Reading the interface of a nanobody with a DUF2087 protein

The target is a DUF2087 domain-containing protein, possibly one domain of a longer chain. Its site is mostly helical, with adjoining loops, and mixes greasy side chains with polar and charged ones. All structures and outcomes here are computed, not measured: binding is predicted from how a model scores the interface.

Target sequence: MSTFSRRETIPLAIDDLSGFARALRASLDAPPSHQQMLGLIARAAGYRNYQQLRAQAEPKPKADPKQVARALRHFDEHGRLLRFPGRTAMQALCLASIWARIPPRQVFNEREISARIDLHCAFRDAAQIRRSMVENRMLTRTCDGARYSRIEHRPSPEALALIAALQKL

Starting nanobody: QVQLVESGGGLVQAGGSLRLSCAASGSISSINIMGWYRQAPGKQRELVAAITSYGSTYYADSVKGRFTISRDNAKNTVYLQMNSLKPGDTAVYYCNLEQLRGAGLEEYWGQGTQVTVSS

In silico complex, binder last:
Amino acid sequence: MSTFSRRETIPLAIDDLSGFARALRASLDAPPSHQQMLGLIARAAGYRNYQQLRAQAEPKPKADPKQVARALRHFDEHGRLLRFPGRTAMQALCLASIWARIPPRQVFNEREISARIDLHCAFRDAAQIRRSMVENRMLTRTCDGARYSRIEHRPSPEALALIAALQKL
Amino acid sequence: QVQLVESGGGLVQAGGSLRLSCAASGSISSINIMGWYRQAPGKQRELVAAITSYGSTYYADSVKGRFTISRDNAKNTVYLQMNSLKPGDTAVYYCNLEQLRGAGLEEYWGQGTQVTVSS
């Protein structure tokens, strides 16, 4: 009867993948090409290919604080949208704050979703906001317009920063 | 975690009044909506009235002019004054709290209180 021994796990961080691949190639007789070696390293590390590994290692973009500050000017001290901006990029950013405040995975009729939007605006034009949210793929609607639902998506870095800032008013 | 405690339901004759209360306790964010939904047998749950932490209100058309929602932010308590009650208002009334925390919306429900309006 044998005793199980525990395998030691030794983590390894590689700061320069290209340099690591060159070092591996230099230690082999008839090594694969540099690109082939990168692919081998990626698959050994559990990735599908080098492209997948490279994509996950790239840093995520950070929010542009000037855009967030501009968006905040469209909200009052209670986090209500004071006015709908004219520029499309700013519209999308402001709409994301309203999107965050609509219950996910729930079906609404037109009156219900419009009432939800109105609760978060200091002006009375839920129809404009509702239409813009559909155009911006933040809400789905049925062909007959009878049912609406929130589209689940990952907000932009600016949208996330705006949503967080509104909670601190 | 938030807990909602409802009170004030019961049996009343048509034309009468009831006042529902719902107290929220626990970790409550600054951006929230409290309100009342109702569900009659065989029907889907519907929003009756809602009020935001900053006082904006909503009323369903079927209750507008008869029901008044209000809240006491210091107590995190919402009230529904129901006047001129009709047999069609008979339902289980549920307190609801929705609050924004980070980019996520949290939702909490009370156990429900029966309102029965007899003719």
């Amino acid at each position: 009867m044998s005793t199980f021994s525990r395998r030691e796990t030794i983590p390894l961080a590689i700061d320069d993948l290209s340099g690591f691949a060159r070092a591996l190639r230099a230690s082999l007789d008839a090594p694969p090409s540099h690109q082939q070696m990168l692919g081998l390293i990626a698959r050994a590390a559990g990735y599908r290919n080098y492209q997948q590994l490279r994509a996950q290692a790239e840093p995520k973009p950070k929010a542009d604080p000037k855009q967030v500050a501009r968006a905040l000017r469209h909200f009052d001290e209670h986090g209500r949208l004071l006015r709908f901006p004219g520029r499309t990029a700013m519209q999308a950013l402001c709409l994301a704050s309203i999107w965050a405040r609509i219950p996910p995975r729930q079906v609404f009729n037109e009156r219900e979703i419009s009432a939800r939007i109105d609760l978060h605006c200091a002006f009375r034009d839920a129809a404009q906001i509702r239409r813009s949210m559909v155009e911006n793929r933040m809400l789905t609607r049925t062909c007959d317009g009878a049912r609406y639902s929130r589209i689940e998506h990952r907000p932009s870095p600016e949208a996330l920063a705006l949503i967080a800032a509104l909670q601190k008013l | 975690q938030v807990q909602l405690v409802e009170s004030g339901g019961g049996l009343v004759q048509a034309g009468g009044s009831l006042r529902l209360s719902c107290a929220a306790s626990g970790s409550i964010s600054s951006i929230n909506i409290m309100g009342w939904y109702r569900q009659a047998p065989g029907k889907q749950r519907e929003l009756v009235a809602a009020i935001t932490s900053y006082g904006s209100t909503y009323y369903a058309d079927s209750v507008k002019g008869r029901f008044t929602i209000s809240r006491d932010n210091a107590k995190n308590t919402v009230y529904l004054q129901m006047n001129s009650l009709k047999p069609g208002d008979t339902a289980v009334y549920y307190c609801n709290l929705e609050q924004l925390r980070g980019a996520g919306l949290e939702e909490y429900w009370g156990q429900g209180t029966q309102v029965t309006v007899s003719s």

Numbering is sequential along each chain, without an antibody numbering scheme. The nanobody's binding loops are CDR1, CDR2 and CDR3. Every substitution is made in the nanobody, and each trial is compared with the template, the best design so far.

1. What follows from changing leucine 100 to phenylalanine and arginine 101 to serine, both in CDR3? Leu100 nestles against target Ala100, Arg101, Ile163 and Gln167, while the nanobody's Arg101 only grazes Gln167. The pair is predicted to weaken binding greatly. The model finds no reliable pose. An aromatic ring may fit poorly here, but the two substitutions cannot be separated.

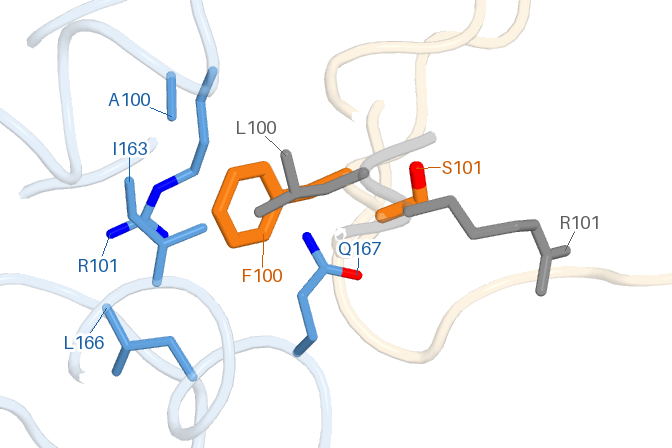
Leucine 100 to phenylalanine and arginine 101 to serine near target Ala100, Arg101, Ile163 and Gln167, with old side chains gray, new ones orange and target residues blue. Here and below, any dashes link polar atoms that lie close in one sampled model; the text follows the consensus of the predictions, so the two can differ.

2. How does isoleucine 33 to proline fare in CDR1? Ile33 rests against target His120. The variant is far inferior by the score, and its placement is uncertain. Proline restricts the backbone and lacks an amide hydrogen, so it may distort the end of the loop.

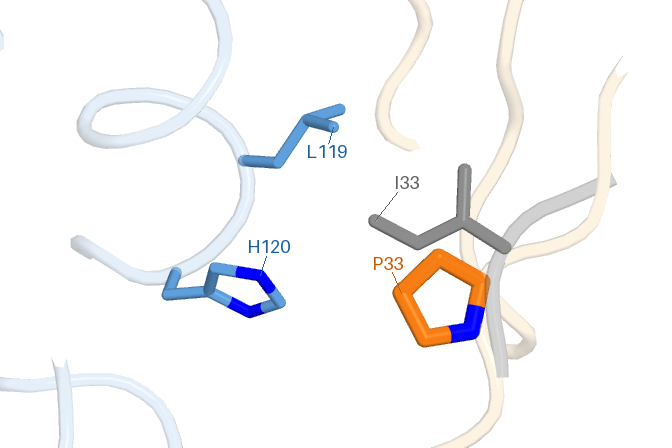
Isoleucine 33 to proline beside target Leu119 and His120.

3. What do glutamate 98 to arginine and arginine 101 to leucine do in CDR3? Glu98 forms a salt bridge with target Arg116, and Arg101 brushes target Gln167. The predicted effect is strongly negative. No dependable pose emerges. Replacing an attractive charge pair with two positive charges is a plausible cause, though Leu101 may contribute.

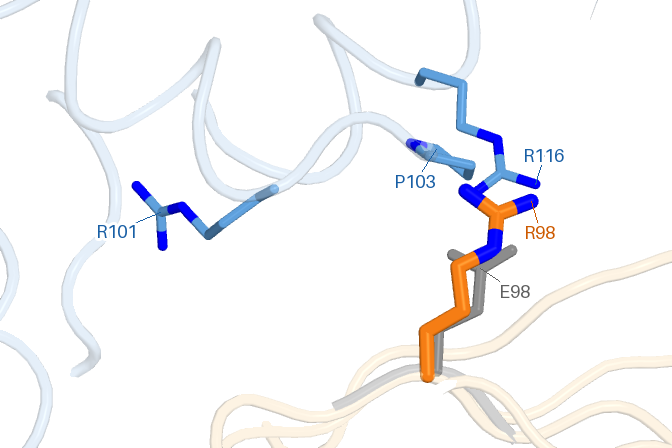
Glutamate 98 to arginine, overlaid on the template's pose, with target Arg101, Pro103 and Arg116.

4. What happens with serine 56 to glycine in CDR2? Ser56 lies at the fringe of target Arg80 and Leu119. This substitution is predicted to strengthen binding, and it enters the template. Gly56 just skims Leu119. In CDR1, Ile31 trades target Leu166 for Leu169, Ile33 leaves His120, and Ser30 loses its hydrogen bond to the Gln167 backbone. These contacts do not explain the gain; glycine may let CDR2 turn more comfortably.

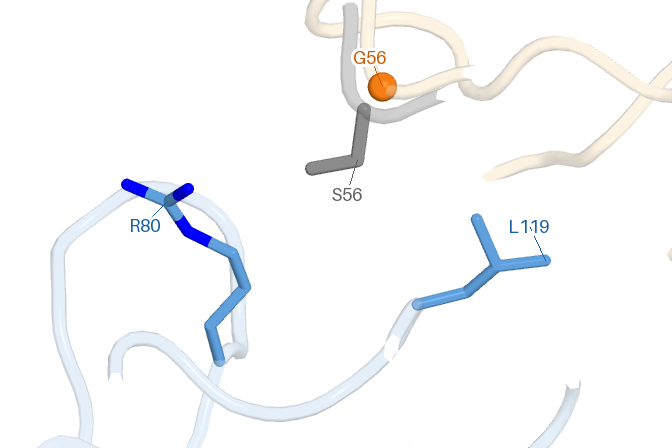
Serine 56 to glycine near target Arg80 and Leu119.

5. What comes of leucine 105 to phenylalanine in CDR3? Leu105 lies against target Arg101 and Pro103. By the score, the variant is inferior. The ring keeps both partners and adds target Ile102 and Pro104, but the nanobody's Ile31 loses target Leu169. The extra bulk may disturb the fit elsewhere, so more local contact need not help.

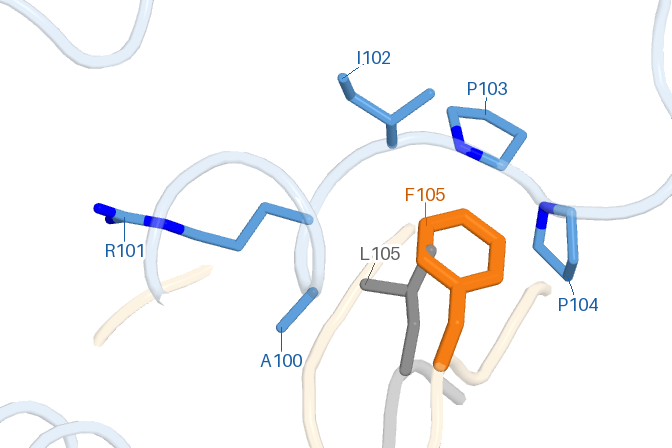
Leucine 105 to phenylalanine against target Arg101, Ile102, Pro103 and Pro104.

6. How does the design respond to tyrosine 54 to glutamine in CDR2 with leucine 100 to glutamate in CDR3? Tyr54 leans on target His78, and Leu100 occupies its patch around target Ala100 and Ile163. Predicted binding weakens sharply. The model cannot settle on a pose. Burying a charge against nonpolar groups is probably costly, although Gln54's share is unknown.

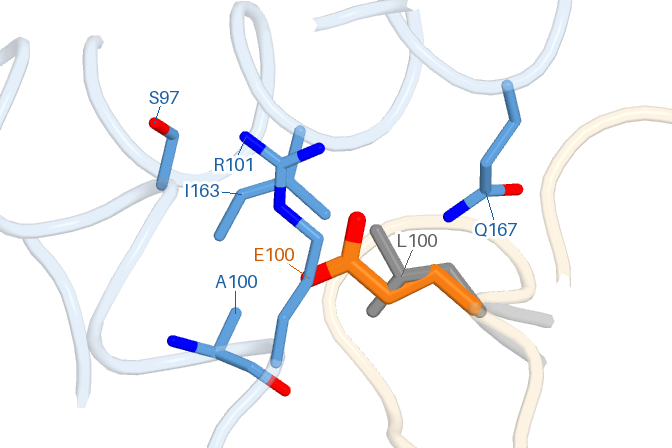
Leucine 100 to glutamate, overlaid on the template's pose, among target Ala100, Arg101, Ile163 and Gln167.

7. What is the effect of isoleucine 31 to leucine in CDR1? Ile31 contacts target His78 and Leu169. Predicted binding is essentially unchanged, and the template stays. Leu31 meets target Leu166 instead, suggesting that this patch accepts greasy side chains in more than one arrangement.

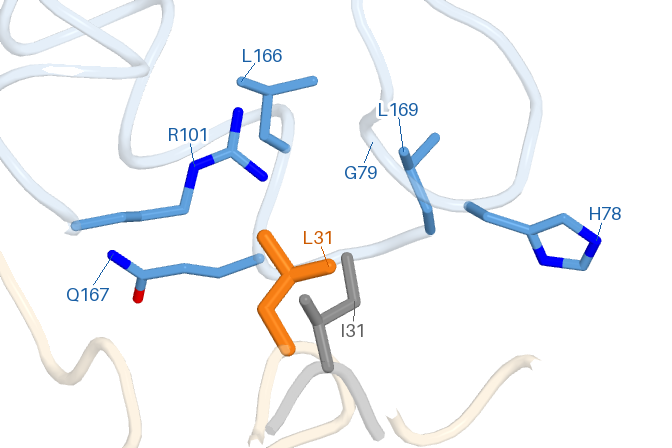
Isoleucine 31 to leucine near target His78, Leu166 and Leu169.

8. What about isoleucine 31 to glutamate? The isoleucine again starts against target His78 and Leu169. This variant is far inferior by the score, with no trustworthy pose. Given that leucine is tolerated, the likely problem is a carboxylate where the target favors a nonpolar partner.

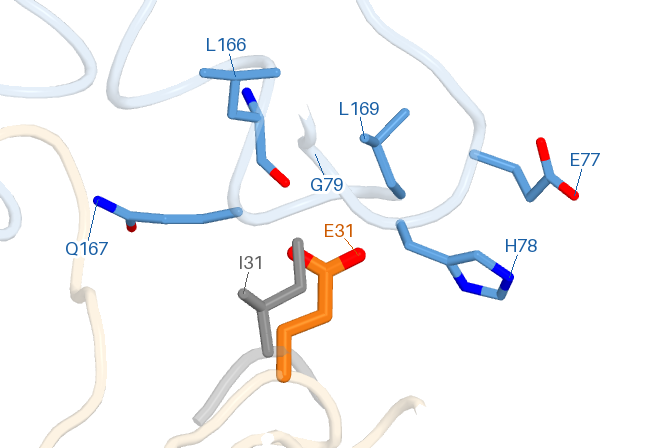
Isoleucine 31 to glutamate, overlaid on the template's pose, near target Glu77, His78, Leu166 and Leu169.

9. What does threonine 52 to alanine do in CDR2? Thr52 presses on target Leu119. The predicted effect is positive, and Ala52 joins Gly56 in the template. Alanine makes no consistent contact with the target, so the contacts leave the gain unexplained. A smaller side chain may relieve crowding near Leu119.

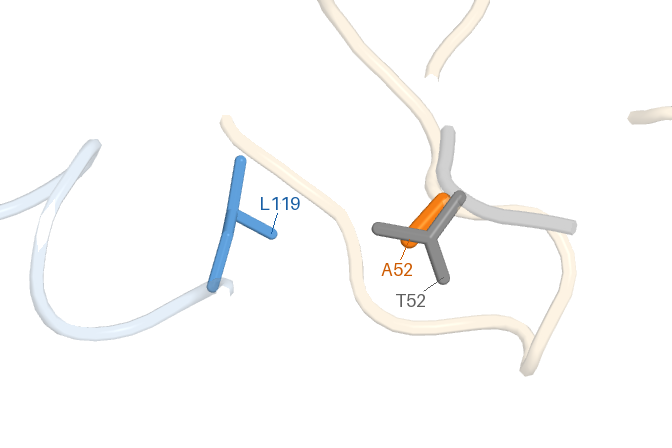
Threonine 52 to alanine beside target Leu119.

10. How does glutamate 98 to aspartate compare? This CDR3 glutamate pairs with target Arg116. The substitution is predicted to weaken binding. Asp98 keeps the salt bridge, while Ile33 gains target His120 and Ile31 loses target Leu169. Being one carbon shorter, aspartate may need the nanobody to shift to reach the same partner.

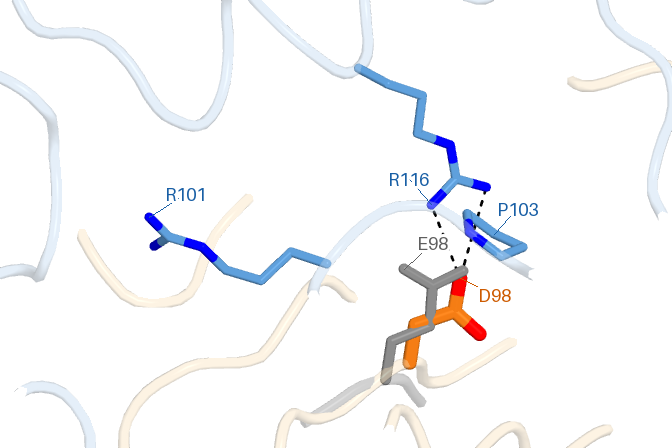
Glutamate 98 to aspartate with target Arg101, Pro103 and Arg116.

11. What results from leucine 100 to isoleucine? In CDR3, Leu100 fits among target Ala100, Arg101, Ile163 and Gln167. The predicted effect is severely negative, and no convincing pose remains. The two residues are greasy isomers, but isoleucine branches nearer the backbone. This single substitution suggests that exact shape matters here, consistent with both earlier trials at this position.

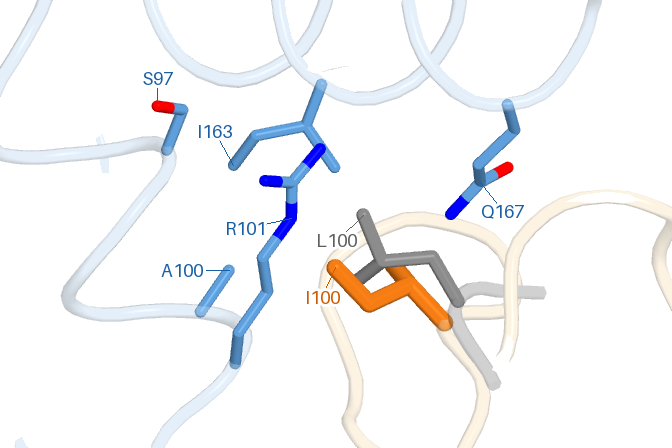
Leucine 100 to isoleucine among target Ala100, Arg101, Ile163 and Gln167.

12. What happens when CDR2 takes glycine 56 to isoleucine and tyrosine 58 to tryptophan? Gly56 grazes target Leu119, and Tyr58 covers target Ala115. The variant is markedly inferior by the score. The nanobody changes pose: Ile56 takes the patch Leu100 held, while Trp58 hydrogen-bonds to the target's Arg101 backbone and meets Ile102, Pro103 and Pro104. Tyr54 loses its bond to the Leu119 backbone, and framework Asp61 its salt bridge with target Arg111. The combined bulk probably does not fit the original arrangement.

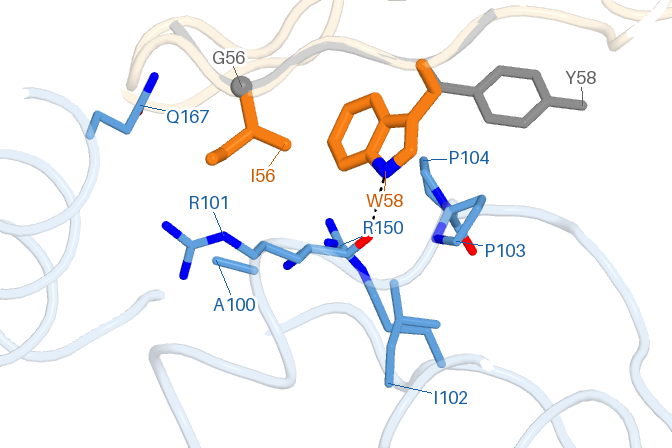
Glycine 56 to isoleucine and tyrosine 58 to tryptophan near target Ala100, Arg101, Pro103 and Gln167, with the template overlaid on the variant's pose.

13. Where does serine 30 to glutamine lead? This CDR1 serine has only a glancing contact with target Leu169. The predicted effect is neutral, so the template is kept. Gln30 touches Leu169 just as lightly, as expected of a side chain at the rim of the interface.

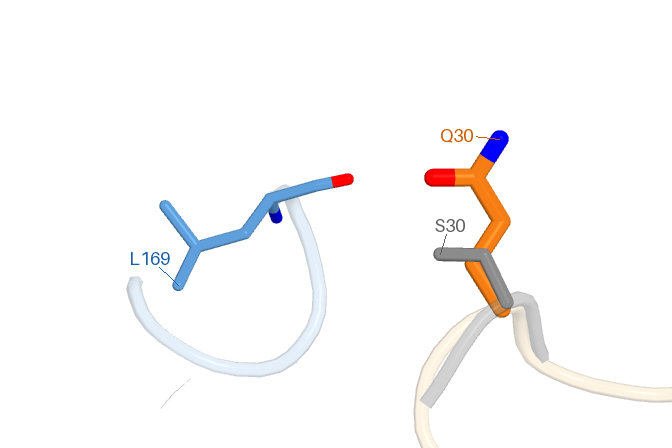
Serine 30 to glutamine near target Leu169.

14. What do isoleucine 33 to proline in CDR1 and glycine 102 to arginine in CDR3 do together? Ile33 now rests on target Leu119, and the Gly102 backbone hydrogen-bonds to target Gln167. They are predicted to weaken binding substantially. Pro33 merely brushes His120, and Arg102 loses the bond to Gln167. Hydrogen bonds appear from nanobody Ser30, Arg101 and Glu107, but Ile31 leaves target His78. Proline alone is already unfavorable in trial 2, so the arginine's role is unclear.

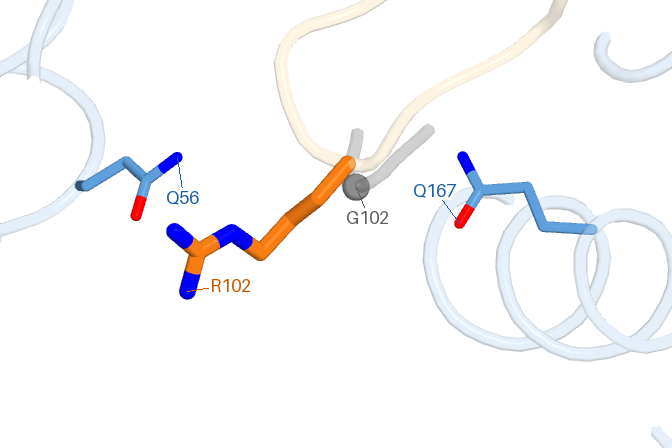
Glycine 102 to arginine near target Gln56 and Gln167.

15. How do isoleucine 31 to threonine in CDR1 and alanine 103 to phenylalanine in CDR3 perform? Ile31 contacts target His78 and Leu169, while Ala103 scarcely reaches target Leu160. The pair is inferior by the score. Thr31 keeps only His78 and Phe103 finds no lasting partner, although Ser30 gains a bond to the Leu169 backbone. Reduced nonpolar contact at 31 would agree with trials 7 and 8, but either substitution could be responsible.

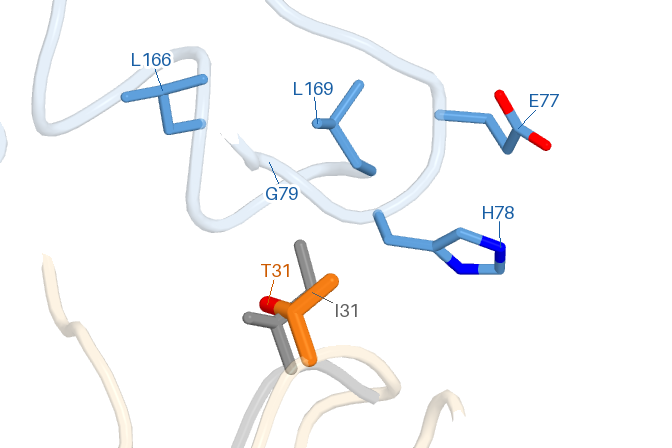
Isoleucine 31 to threonine near target His78, Leu166 and Leu169.

16. What changes with arginine 101 to tyrosine in CDR3? The nanobody's Arg101 makes slight contact with target Gln167. The predicted effect is negative. Tyr101 gains a hydrogen bond to target Arg48, outside the main site, so the contacts offer no clear reason for the decline.

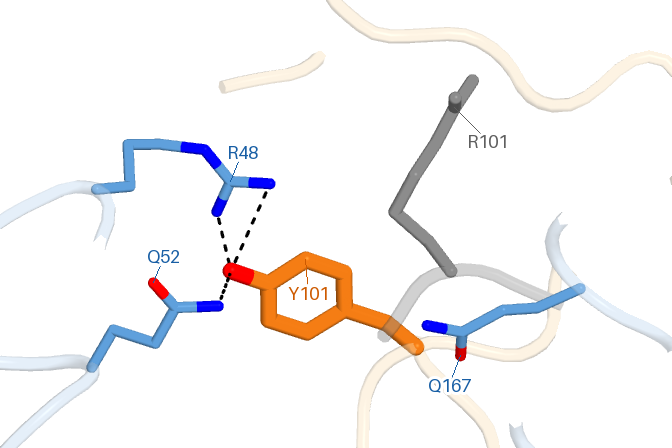
Arginine 101 to tyrosine near target Arg48, Gln52 and Gln167.

17. What follows from tyrosine 54 to glycine with glycine 56 to asparagine in CDR2? Tyr54 lies against target His78 and Arg80 and hydrogen-bonds to the Leu119 backbone; Gly56 only skims Leu119. The variant is superior by the score and becomes the template. The Gly54 backbone now bonds to Arg80. Asn56 bonds to Arg80 and the target's Asp118 and Cys121 backbones while resting on Leu119. Ile31 moves from His78 and Leu169 to Leu166 and Gln167, Ser30 regains the Gln167 backbone, and framework Tyr37 loses its bond to Arg116. Removing the ring may make room for asparagine's amide, which both donates and accepts hydrogen bonds, but the credit belongs to the pair.

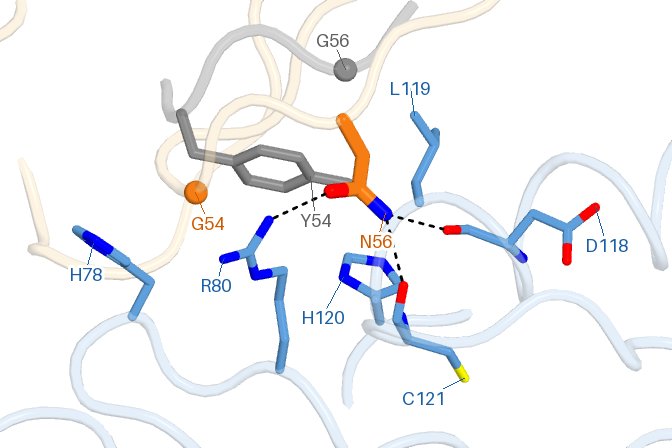
Tyrosine 54 to glycine and glycine 56 to asparagine with target Arg80, Asp118, Leu119 and Cys121.

18. What is the result of threonine 57 to serine in CDR2 with glutamate 98 to glycine in CDR3? Thr57 grazes target Leu119, and Glu98 bridges to target Arg116. The pair is predicted to weaken binding greatly. Ser57 keeps the light contact, but Gly98 has no steady partner. Tyr37 regains its bond to Arg116, and Ile31 loses target Gln167. The missing salt bridge is the likelier cause, though it is not tested alone.

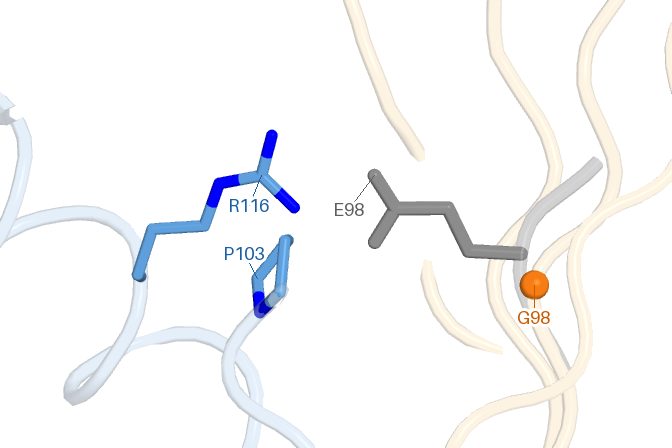
Glutamate 98 to glycine near target Pro103 and Arg116.

The best design is the template from trial 17. It differs from the start by threonine 52 to alanine, tyrosine 54 to glycine and serine 56 to asparagine, the last by way of glycine. It is far superior by the score, and its interface is modelled with confidence.

Final nanobody: QVQLVESGGGLVQAGGSLRLSCAASGSISSINIMGWYRQAPGKQRELVAAIASGGNTYYADSVKGRFTISRDNAKNTVYLQMNSLKPGDTAVYYCNLEQLRGAGLEEYWGQGTQVTVSS

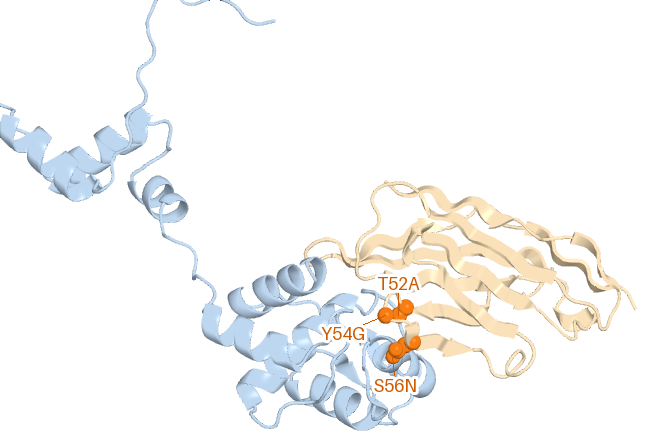
The final complex, with the target pale blue, the nanobody pale orange and side chains that differ from the start as orange spheres.

What does this target want from a binder? The predictions favor leucine at nanobody position 100, against target Ala100, Ile163 and Gln167, and glutamate at 98, with the charge and reach to meet Arg116. They favor isoleucine or leucine at 31 near Leu166, and leucine over phenylalanine at 105 against target Arg101 and Pro103. In CDR2 they favor small residues, Ala52 and Gly54, alongside Asn56, whose amide engages Arg80 and the backbone around Leu119.

The modelled interface also retains Ile33 on Leu119 and His120, Tyr58 on Ala115, Asp61 paired with Arg111, and the Gly102 backbone bonded to Gln167, though only Ile33 is tested alone. Position 30 appears tolerant. The predictions argue against proline at 33, glutamate at 31, tyrosine at 101, added bulk at 56 and 58 together, and shortening, removing or reversing the acid at 98. At 100, they disfavor even a change as small as isoleucine.